User: The target is a PqqD family protein from Tistrella mobilis.

Target sequence: MENVGLITFTTEIRRNKDIIQTYVEDNLLLMNIISGKYFEFDCISAEIWEQISNEITVSDLITELTTRYEENASHLQDDVLEFLGFLAENGLIETNTPAGR

Starting nanobody, numbered sequentially along the chain: QVQLQESGGGLVQTGGSLRLSCKASGRTSSIRVWAWSRQAPGKQREFVASITVVGGVRYYSGSVKGRFTVSRDNAKETVYLQMNDLKPEDSAVYYCAAEIEKSTNPDTLDYDYWGRGTQVTVSS

Computed backbone of the complex, before any changes:
């Protein structure tokens, strides 16, 4: 059940290799080809997804988003962690946490 | 505590469209995920669609993808289910649901709050 470790600032994240994606207008559409699950992302979520195109740590992702949006870092951190948790739970990203298993 | 009320159900011809609404009241700021499910007579309730509060991620069951769209308005107290190209097999009572914890796997039907449902009937 819980195959996803705790996501922390040191967690490395990357896209799952079994995800295909396309844009329809401004919406990003993702499908996991193994599970058949189909997701639609809005503009903000799609932008975060593009930042994960290469493996990245959670801390670096938050730094990039904070800089881009000039947002309160603590509020943004909670939202990013929640979003990444959703992605991991649904097999859209893979995680590697040094203190993991 | 959260209360959910669906509306917008009705009778529609095959190929037609309906738009369902779900209005929340109570501690609505605690909602993290909104979902729609449905149940036809004699069948188990099944997941239809969901939308996360953080990220606006929309997820659909395979049987409705491409035909149904879930959305949330700016007030964050109402979600919609736009149903297009309706088929007789879409006939069911449609339920709104909400999760107040952090986002989880939408495939489960372990939502914290449920509405009373609204009937959708698609005639052939």
């Amino acid at each position: 059940m819980e195959n996803v470790g705790l996501i922390t600032f040191t967690t490395e994240i990357r896209r799952n290799k079994d995800i295909i994606q396309t844009y329809v207008e401004d919406n990003l559409l993702l499908m996991n080809i193994i599970s058949g699950k189909y997701f639609e992302f809005d503009c903000i979520s799609a932008e975060i997804w593009e930042q994960i195109s290469n493996e990245i740590t959670v801390s670096d992702l938050i730094t990039e988003l904070t800089t881009r949006y000039e947002e309160n870092a603590s509020h943004l951190q909670d939202d990013v962690l929640e979003f990444l948790g959703f992605l991991a739970e649904n097999g859209l990203i893979e995680t590697n946490t040094p203190a993991g298993r | 505590q959260v209360q959910l009320q669906e509306s917008g159900g009705g009778l529609v011809q095959t190929g037609g469209s309906l738009r369902l609404s779900c209005k929340a009241s109570g501690r609505t700021s605690s909602i993290r995920v909104w979902a729609w499910s449905r149940q036809a007579p004699g069948k188990q309730r099944e997941f239809v669609a969901s939308i996360t509060v953080v990220g606006g991620v929309r997820y659909y069951s395979g049987s409705v993808k491409g035909r149904f769209t879930v959305s949330r308005d700016n007030a964050k107290e109402t979600v919609y289910l736009q149903m297009n190209d309706l088929k007789p097999e879409d006939s069911a009572v449609y339920y709104c649901a909400a999760e107040i914890e952090k986002s989880t796997n939408p495939d489960t039907l372990d939502y914290d709050y449920w509405g009373r449902g609204t009937q959708v009937t698609v005639s052939s």

Model: None of these binders has been made or assayed, so all structures and binding effects are predictions.

User: The first round puts isoleucine in place of the binder's Val54 and aspartate in place of Arg58, both in CDR2. What happens?

Model: Val54 rests against the target's Asp79 and Glu82, while Arg58 makes a salt bridge and a backbone hydrogen bond with its Glu40. The variant is predicted to bind much more weakly, with no reliable pose. Aspartate may repel Glu40, though either mutation could be responsible.

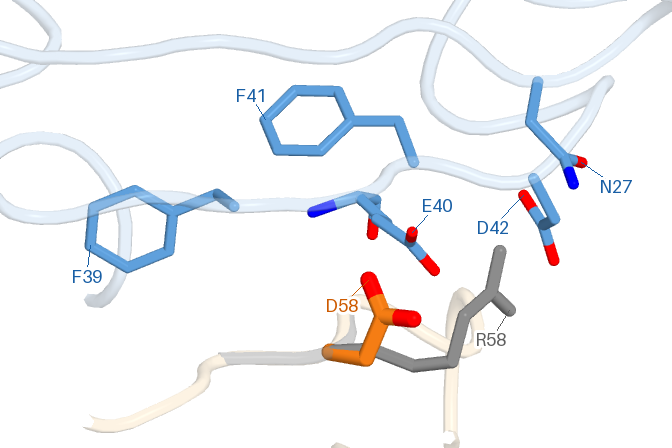
Aspartate in place of Arg58, overlaid on the earlier pose near Glu40 and Asp42, with the old side chain gray, the new orange and target residues blue. Throughout, dashed lines are the polar contacts of just the one model drawn; only those that persist from model to model count as bonds in the text.

User: Back on the starting design, what about tyrosine in place of both Val54 and Val57, and valine in place of CDR3's Thr104?

Model: Val57 sits among the target's Phe39, Phe41, Phe83 and Phe86; Thr104 grazes its Phe86 and Asn90. The set is predicted to be severely damaging. No convincing complex forms, perhaps because tyrosine crowds the aromatic cluster.

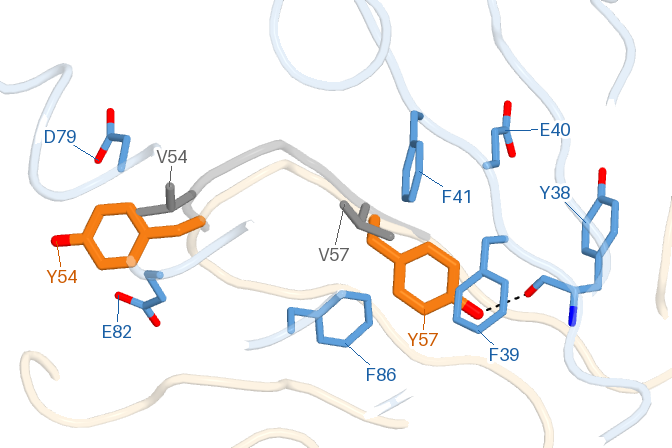
Tyrosines in place of Val54 and Val57, near target Phe39, Phe41, Glu82 and Phe86.

User: And histidine in place of Val57, with tyrosine in place of both Asn105 and Asp107?

Model: In CDR3, Asn105 brushes the target's Lys37, Glu89 and Asn90, and Asp107 pairs with that lysine. Much weaker binding is predicted, with no settled pose. Polar histidine may suit the phenylalanines poorly, and tyrosine cannot keep the salt bridge.

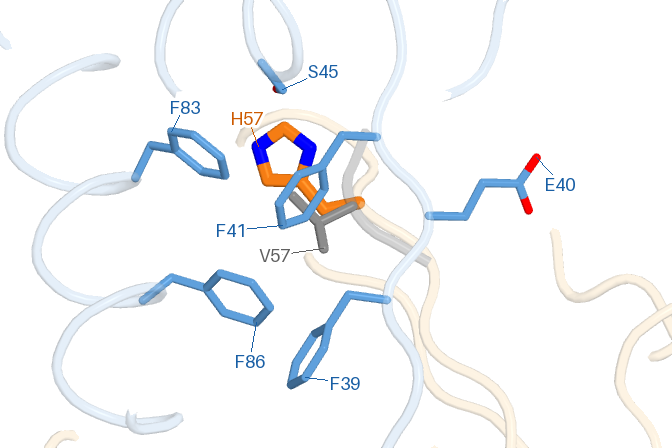
Histidine in place of Val57, near target Phe39, Phe41, Phe83 and Phe86.

User: What about alanine in place of Lys102 and arginine in place of Thr104?

Model: Lys102, in CDR3, has no lasting target contact, and Thr104 only light ones. This pair is predicted to bind more tightly and becomes the current lead. Ala102 packs against the target's Glu82, while Arg104 skims Phe86, Glu89 and Asn90. Closer packing or added positive charge near Glu89 could explain the gain.

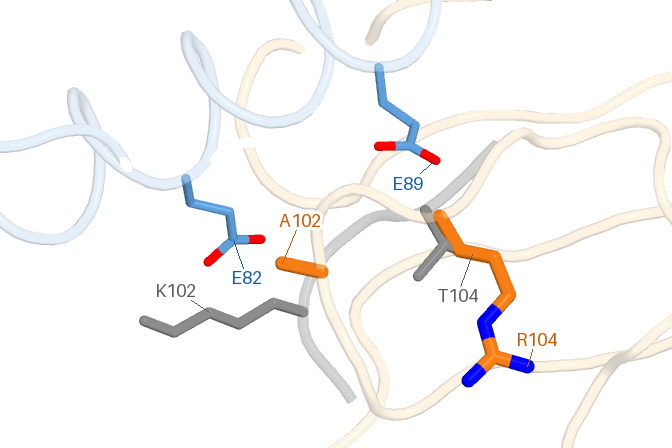
Alanine in place of Lys102 and arginine in place of Thr104, near target Glu82 and Glu89.

User: On that lead, how do histidine in place of Arg58 and proline in place of Asp107 fare?

Model: The old residues form salt bridges with the target's Glu40 and Lys37, respectively. Replacing them is predicted to be very damaging, leaving the pose uncertain. Both charge pairs are probably lost, and proline may distort CDR3.

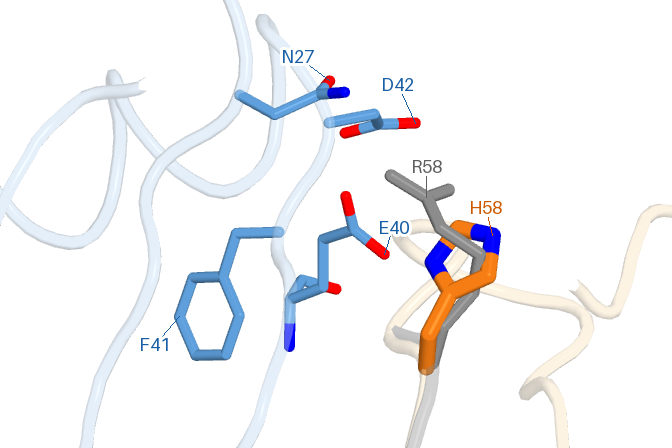
Histidine in place of Arg58, overlaid on the earlier pose near target Glu40 and Asp42.

User: And phenylalanine in place of Arg58, with histidine in place of Ser103?

Model: Arg58 holds the target's Glu40, and Ser103, in CDR3, now lies against its Gly85. The variant is predicted to bind far more weakly. It has no dependable pose, plausibly because an uncharged ring cannot pair with glutamate.

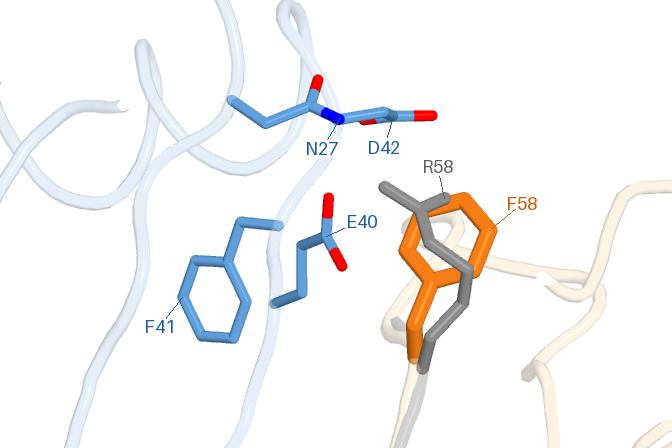
Phenylalanine in place of Arg58, near target Glu40 and Asp42.

User: Next is lysine in place of both Gly55 and Arg104.

Model: The backbone of Gly55, in CDR2, hydrogen-bonds to the target's Ser45; Arg104 touches the target only lightly. This is predicted to be strongly damaging, with no clear docking. Lys55 might bring charge too close to the target's hydrophobic Ile44, Ile48 and Phe83.

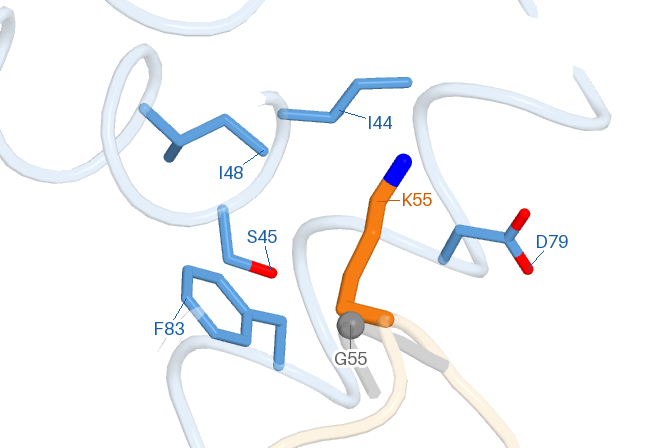
Lysine in place of Gly55, near target Ile44, Ser45, Ile48 and Phe83.

User: What does alanine do in place of both Arg32 and Val54?

Model: Arg32, in CDR1, forms a salt bridge with the target's Glu82, which Val54 also touches. Far weaker binding is predicted, without a trustworthy pose. Trimming both probably loosens the hold on that helix.

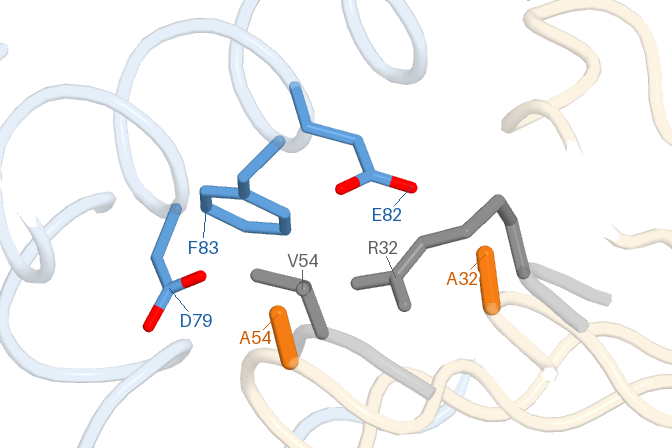
Alanines in place of Arg32 and Val54, near target Asp79, Glu82 and Phe83.

User: How about lysine in place of Arg32 and tyrosine in place of Asp107?

Model: The originals pair with the target's Glu82 and Lys37, respectively. The combination is predicted to be highly damaging, and the pose is unresolved. Lysine keeps the positive charge, so suspicion falls more on Tyr107.

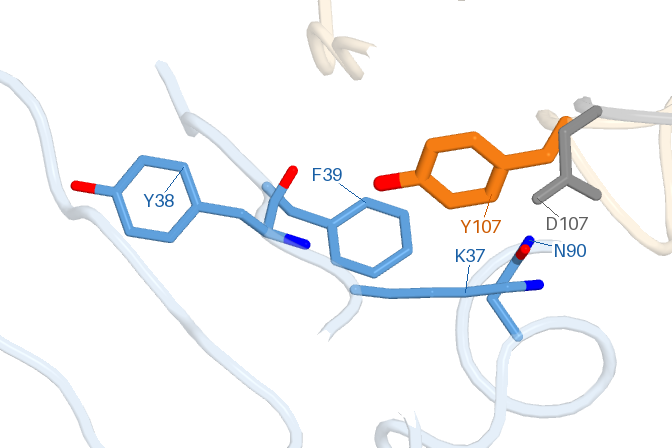
Tyrosine in place of Asp107, overlaid on the earlier pose near target Lys37 and Asn90.

User: Now alanine in place of Gly55, histidine in place of Tyr59 and glycine in place of Arg104?

Model: Tyr59, in CDR2, lies along the target's Lys37, Tyr38 and Phe39, while Gly55 bonds to Ser45 and Arg104 is peripheral. The trio is predicted to bind much more weakly. No firm pose emerges; histidine may cover that strand less well, but the cause is unclear.

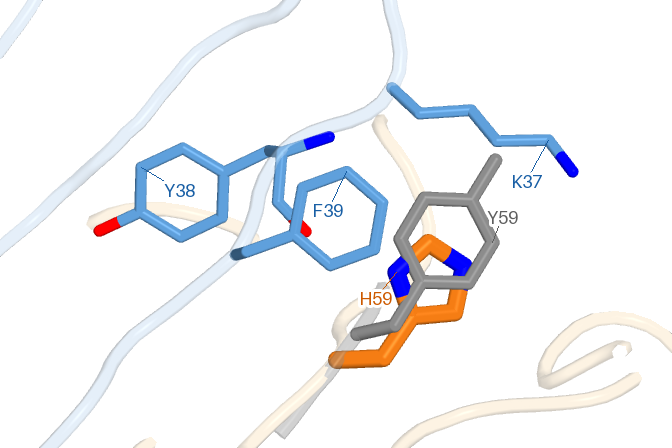
Histidine in place of Tyr59, near target Lys37, Tyr38 and Phe39.

User: And valine in place of Arg32, with lysine in place of both Thr52 and Arg58?

Model: Thr52, in CDR2, touches the target's Phe86, and the arginines pair with its Glu82 and Glu40. These mutations are predicted to be severely damaging, with no credible complex. Valine cannot form a salt bridge, and lysine may imitate Arg58 imperfectly.

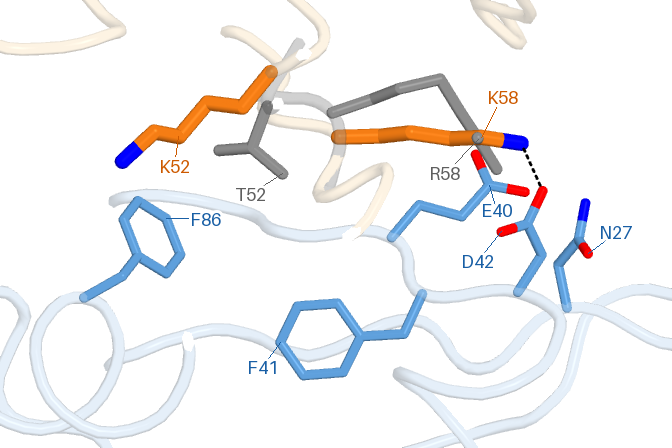
Lysines in place of Thr52 and Arg58, near target Glu40, Asp42 and Phe86.

User: What about phenylalanine in place of Gly55 and arginine in place of Gly56?

Model: Gly55 offers its backbone bond to the target's Ser45, and Gly56 just brushes Glu40, Asp42 and Ser45. The pair is predicted to bind much more tightly and becomes the current lead.

Phe55 keeps that bond and nestles against the target's Ile44, Ser45, Ile48, Asp79, Val80 and Phe83. Arg56 and Arg58 both gain salt bridges to its Asp42, and the binder's framework Tyr60 gains a backbone hydrogen bond with target Tyr38. Filling a largely hydrophobic pocket and matching a nearby negative charge probably both help.

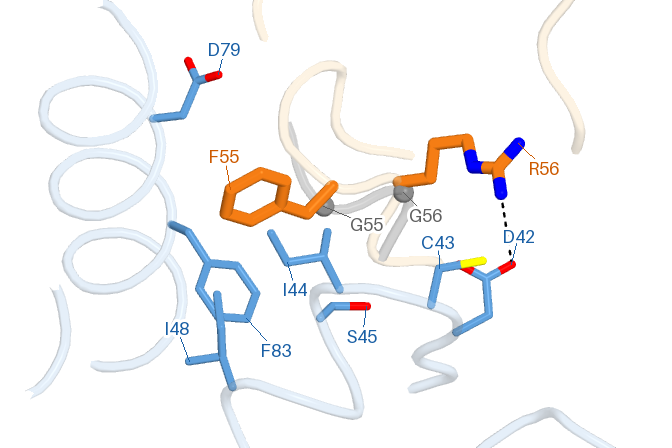
Phenylalanine in place of Gly55 and arginine in place of Gly56, near target Asp42, Ile44, Ile48 and Phe83.

User: From there, what about asparagine in place of Phe55, lysine in place of Arg56 and glycine in place of Asp107?

Model: Phe55 fills the pocket, Arg56 pairs with the target's Asp42, and Asp107 now only grazes its Lys37. Binding is predicted to be far weaker, with no assured pose. Small, polar asparagine is probably a poor substitute for the ring.

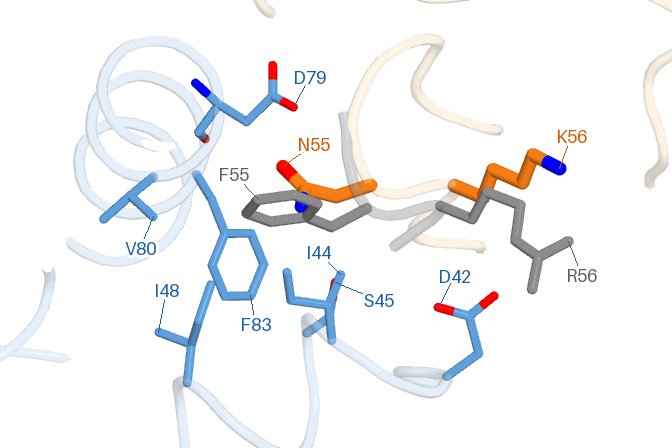
Asparagine in place of Phe55 and lysine in place of Arg56, near target Asp42, Ile44, Ile48 and Phe83.

User: And lysine in place of Arg32, with aspartate in place of Ser103?

Model: Arg32 pairs with the target's Glu82, while Ser103 skims its Gly85, Phe86 and Glu89. The variant is predicted to bind more weakly. Lys32 keeps the salt bridge and Asp103 stays peripheral, but the binder's Tyr59 loses its packing on target Tyr38. The local contacts don't explain that shift.

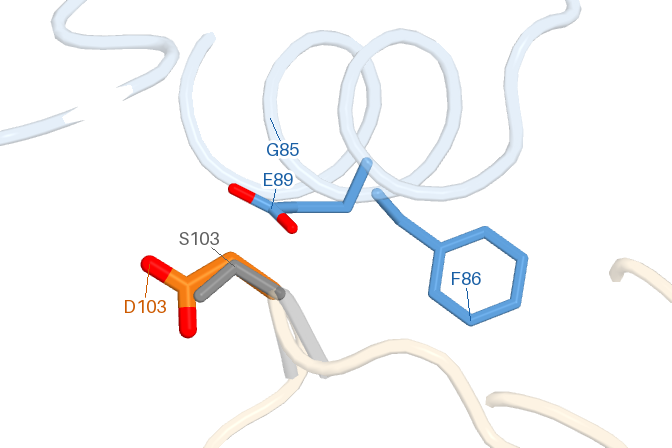
Aspartate in place of Ser103, near target Gly85, Phe86 and Glu89.

User: What about lysine in place of Arg32, leucine in place of Val54 and phenylalanine in place of Tyr59?

Model: The originals meet the target's Glu82, its Asp79 and Glu82, and its Lys37 to Phe39, respectively. Though conservative, the set is predicted to be very damaging. Those contacts survive and Leu54 adds target Phe83, but the binder's Ala102 leaves Glu82. The contacts hardly account for so large a drop.

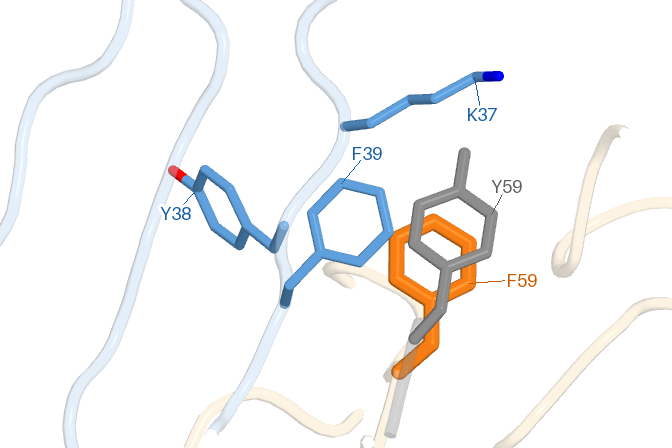
Phenylalanine in place of Tyr59, near target Lys37, Tyr38 and Phe39.

User: In CDR3, how about arginine in place of Glu101, and aspartate in place of both Glu99 and Ser103?

Model: Neither glutamate has a steady target contact, and Ser103 has only glancing ones. The set is predicted to be advantageous and becomes the current lead. Asp99 and Arg101 make no lasting contact either, and Asp103 merely brushes the target's Glu89. Loop shape or overall charge may matter, since the contacts offer no explanation.

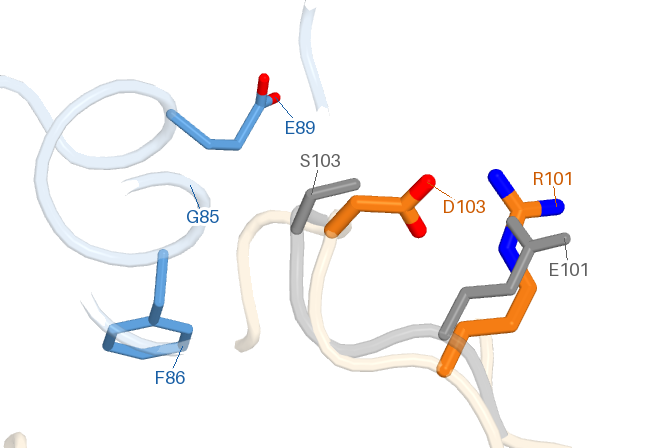
Arginine in place of Glu101 and aspartate in place of Ser103, with target Gly85, Phe86 and Glu89.

User: On that design, what about glutamine in place of Arg32 and glycine in place of Thr52?

Model: The old residues touch the target's Glu82 and Phe86, respectively. The variant is predicted to bind much more weakly. Both contacts vanish, and the binder's Val54 and Phe55 lose packing on target Glu82 and Ser45, suggesting that one or both originals help seat CDR2.

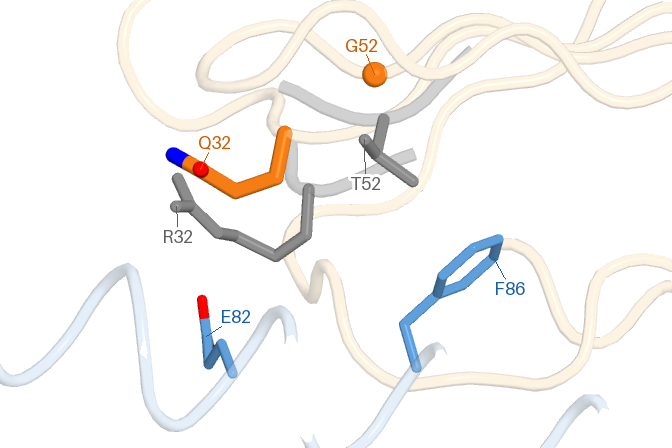
Glutamine in place of Arg32 and glycine in place of Thr52, near target Glu82 and Phe86.

User: And arginine in place of Thr52, with glutamate in place of both Tyr59 and Arg104?

Model: Thr52 meets the target's Phe86, Tyr59 covers its Lys37 to Phe39, and Arg104 sits lightly near Glu89. This is predicted to be damaging. Arg52 still touches Phe86; Glu59 pairs with Lys37 and keeps Phe39 but loses Tyr38; Glu104 disengages.

The binder's Tyr60 gains a hydrogen bond to target Glu40, but Phe55 loses its bond to Ser45 and Pro106 its packing on Phe86. The new polar contacts apparently cannot offset the losses.

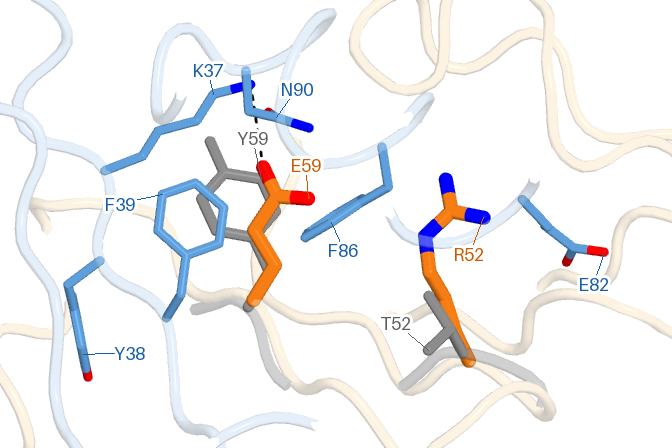
Arginine in place of Thr52 and glutamate in place of Tyr59, near target Lys37, Tyr38, Phe39 and Phe86.

User: Which design is best overall, and what does this target want?

Model: The best carries Phe55, Arg56, Asp99, Arg101, Ala102, Asp103 and Arg104. It is predicted to bind much more tightly than the start, with a confidently modelled interface.

Final sequence: QVQLQESGGGLVQTGGSLRLSCKASGRTSSIRVWAWSRQAPGKQREFVASITVVFRVRYYSGSVKGRFTVSRDNAKETVYLQMNDLKPEDSAVYYCAADIRADRNPDTLDYDYWGRGTQVTVSS

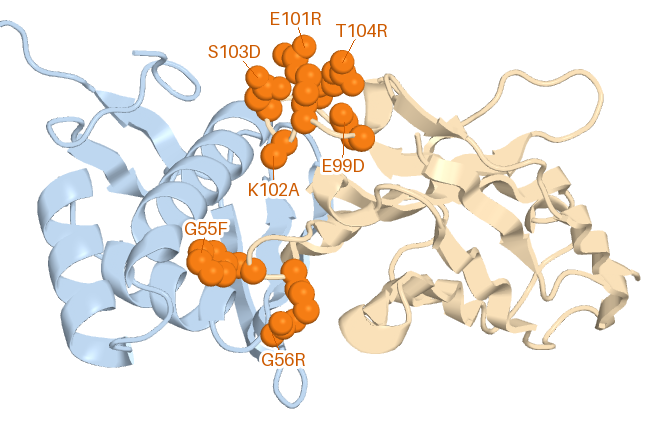
The final complex, with the target pale blue, the binder pale orange and side chains that differ from the start as orange spheres.

The predictions favor an interface carried by CDR2: an aromatic ring at 55 in the target's Ile44, Ile48, Val80 and Phe83 pocket, compact valines at 54 and 57, threonine at 52 against Phe86, and tyrosine at 59 along Lys37 to Phe39. They favor arginines at 32, 56 and 58, facing the target's Glu82, Asp42 and Glu40. The binder's framework Tyr60 and Lys65 hold target Tyr38, while CDR3 adds packing through Ala102 and Pro106.

They disfavor polar residues at 55 and 57 and replacing Arg32 or Arg58, even with lysine. Every variant that replaced Asp107 also fared poorly. Because mutations always came in groups, each single-position preference remains an inference.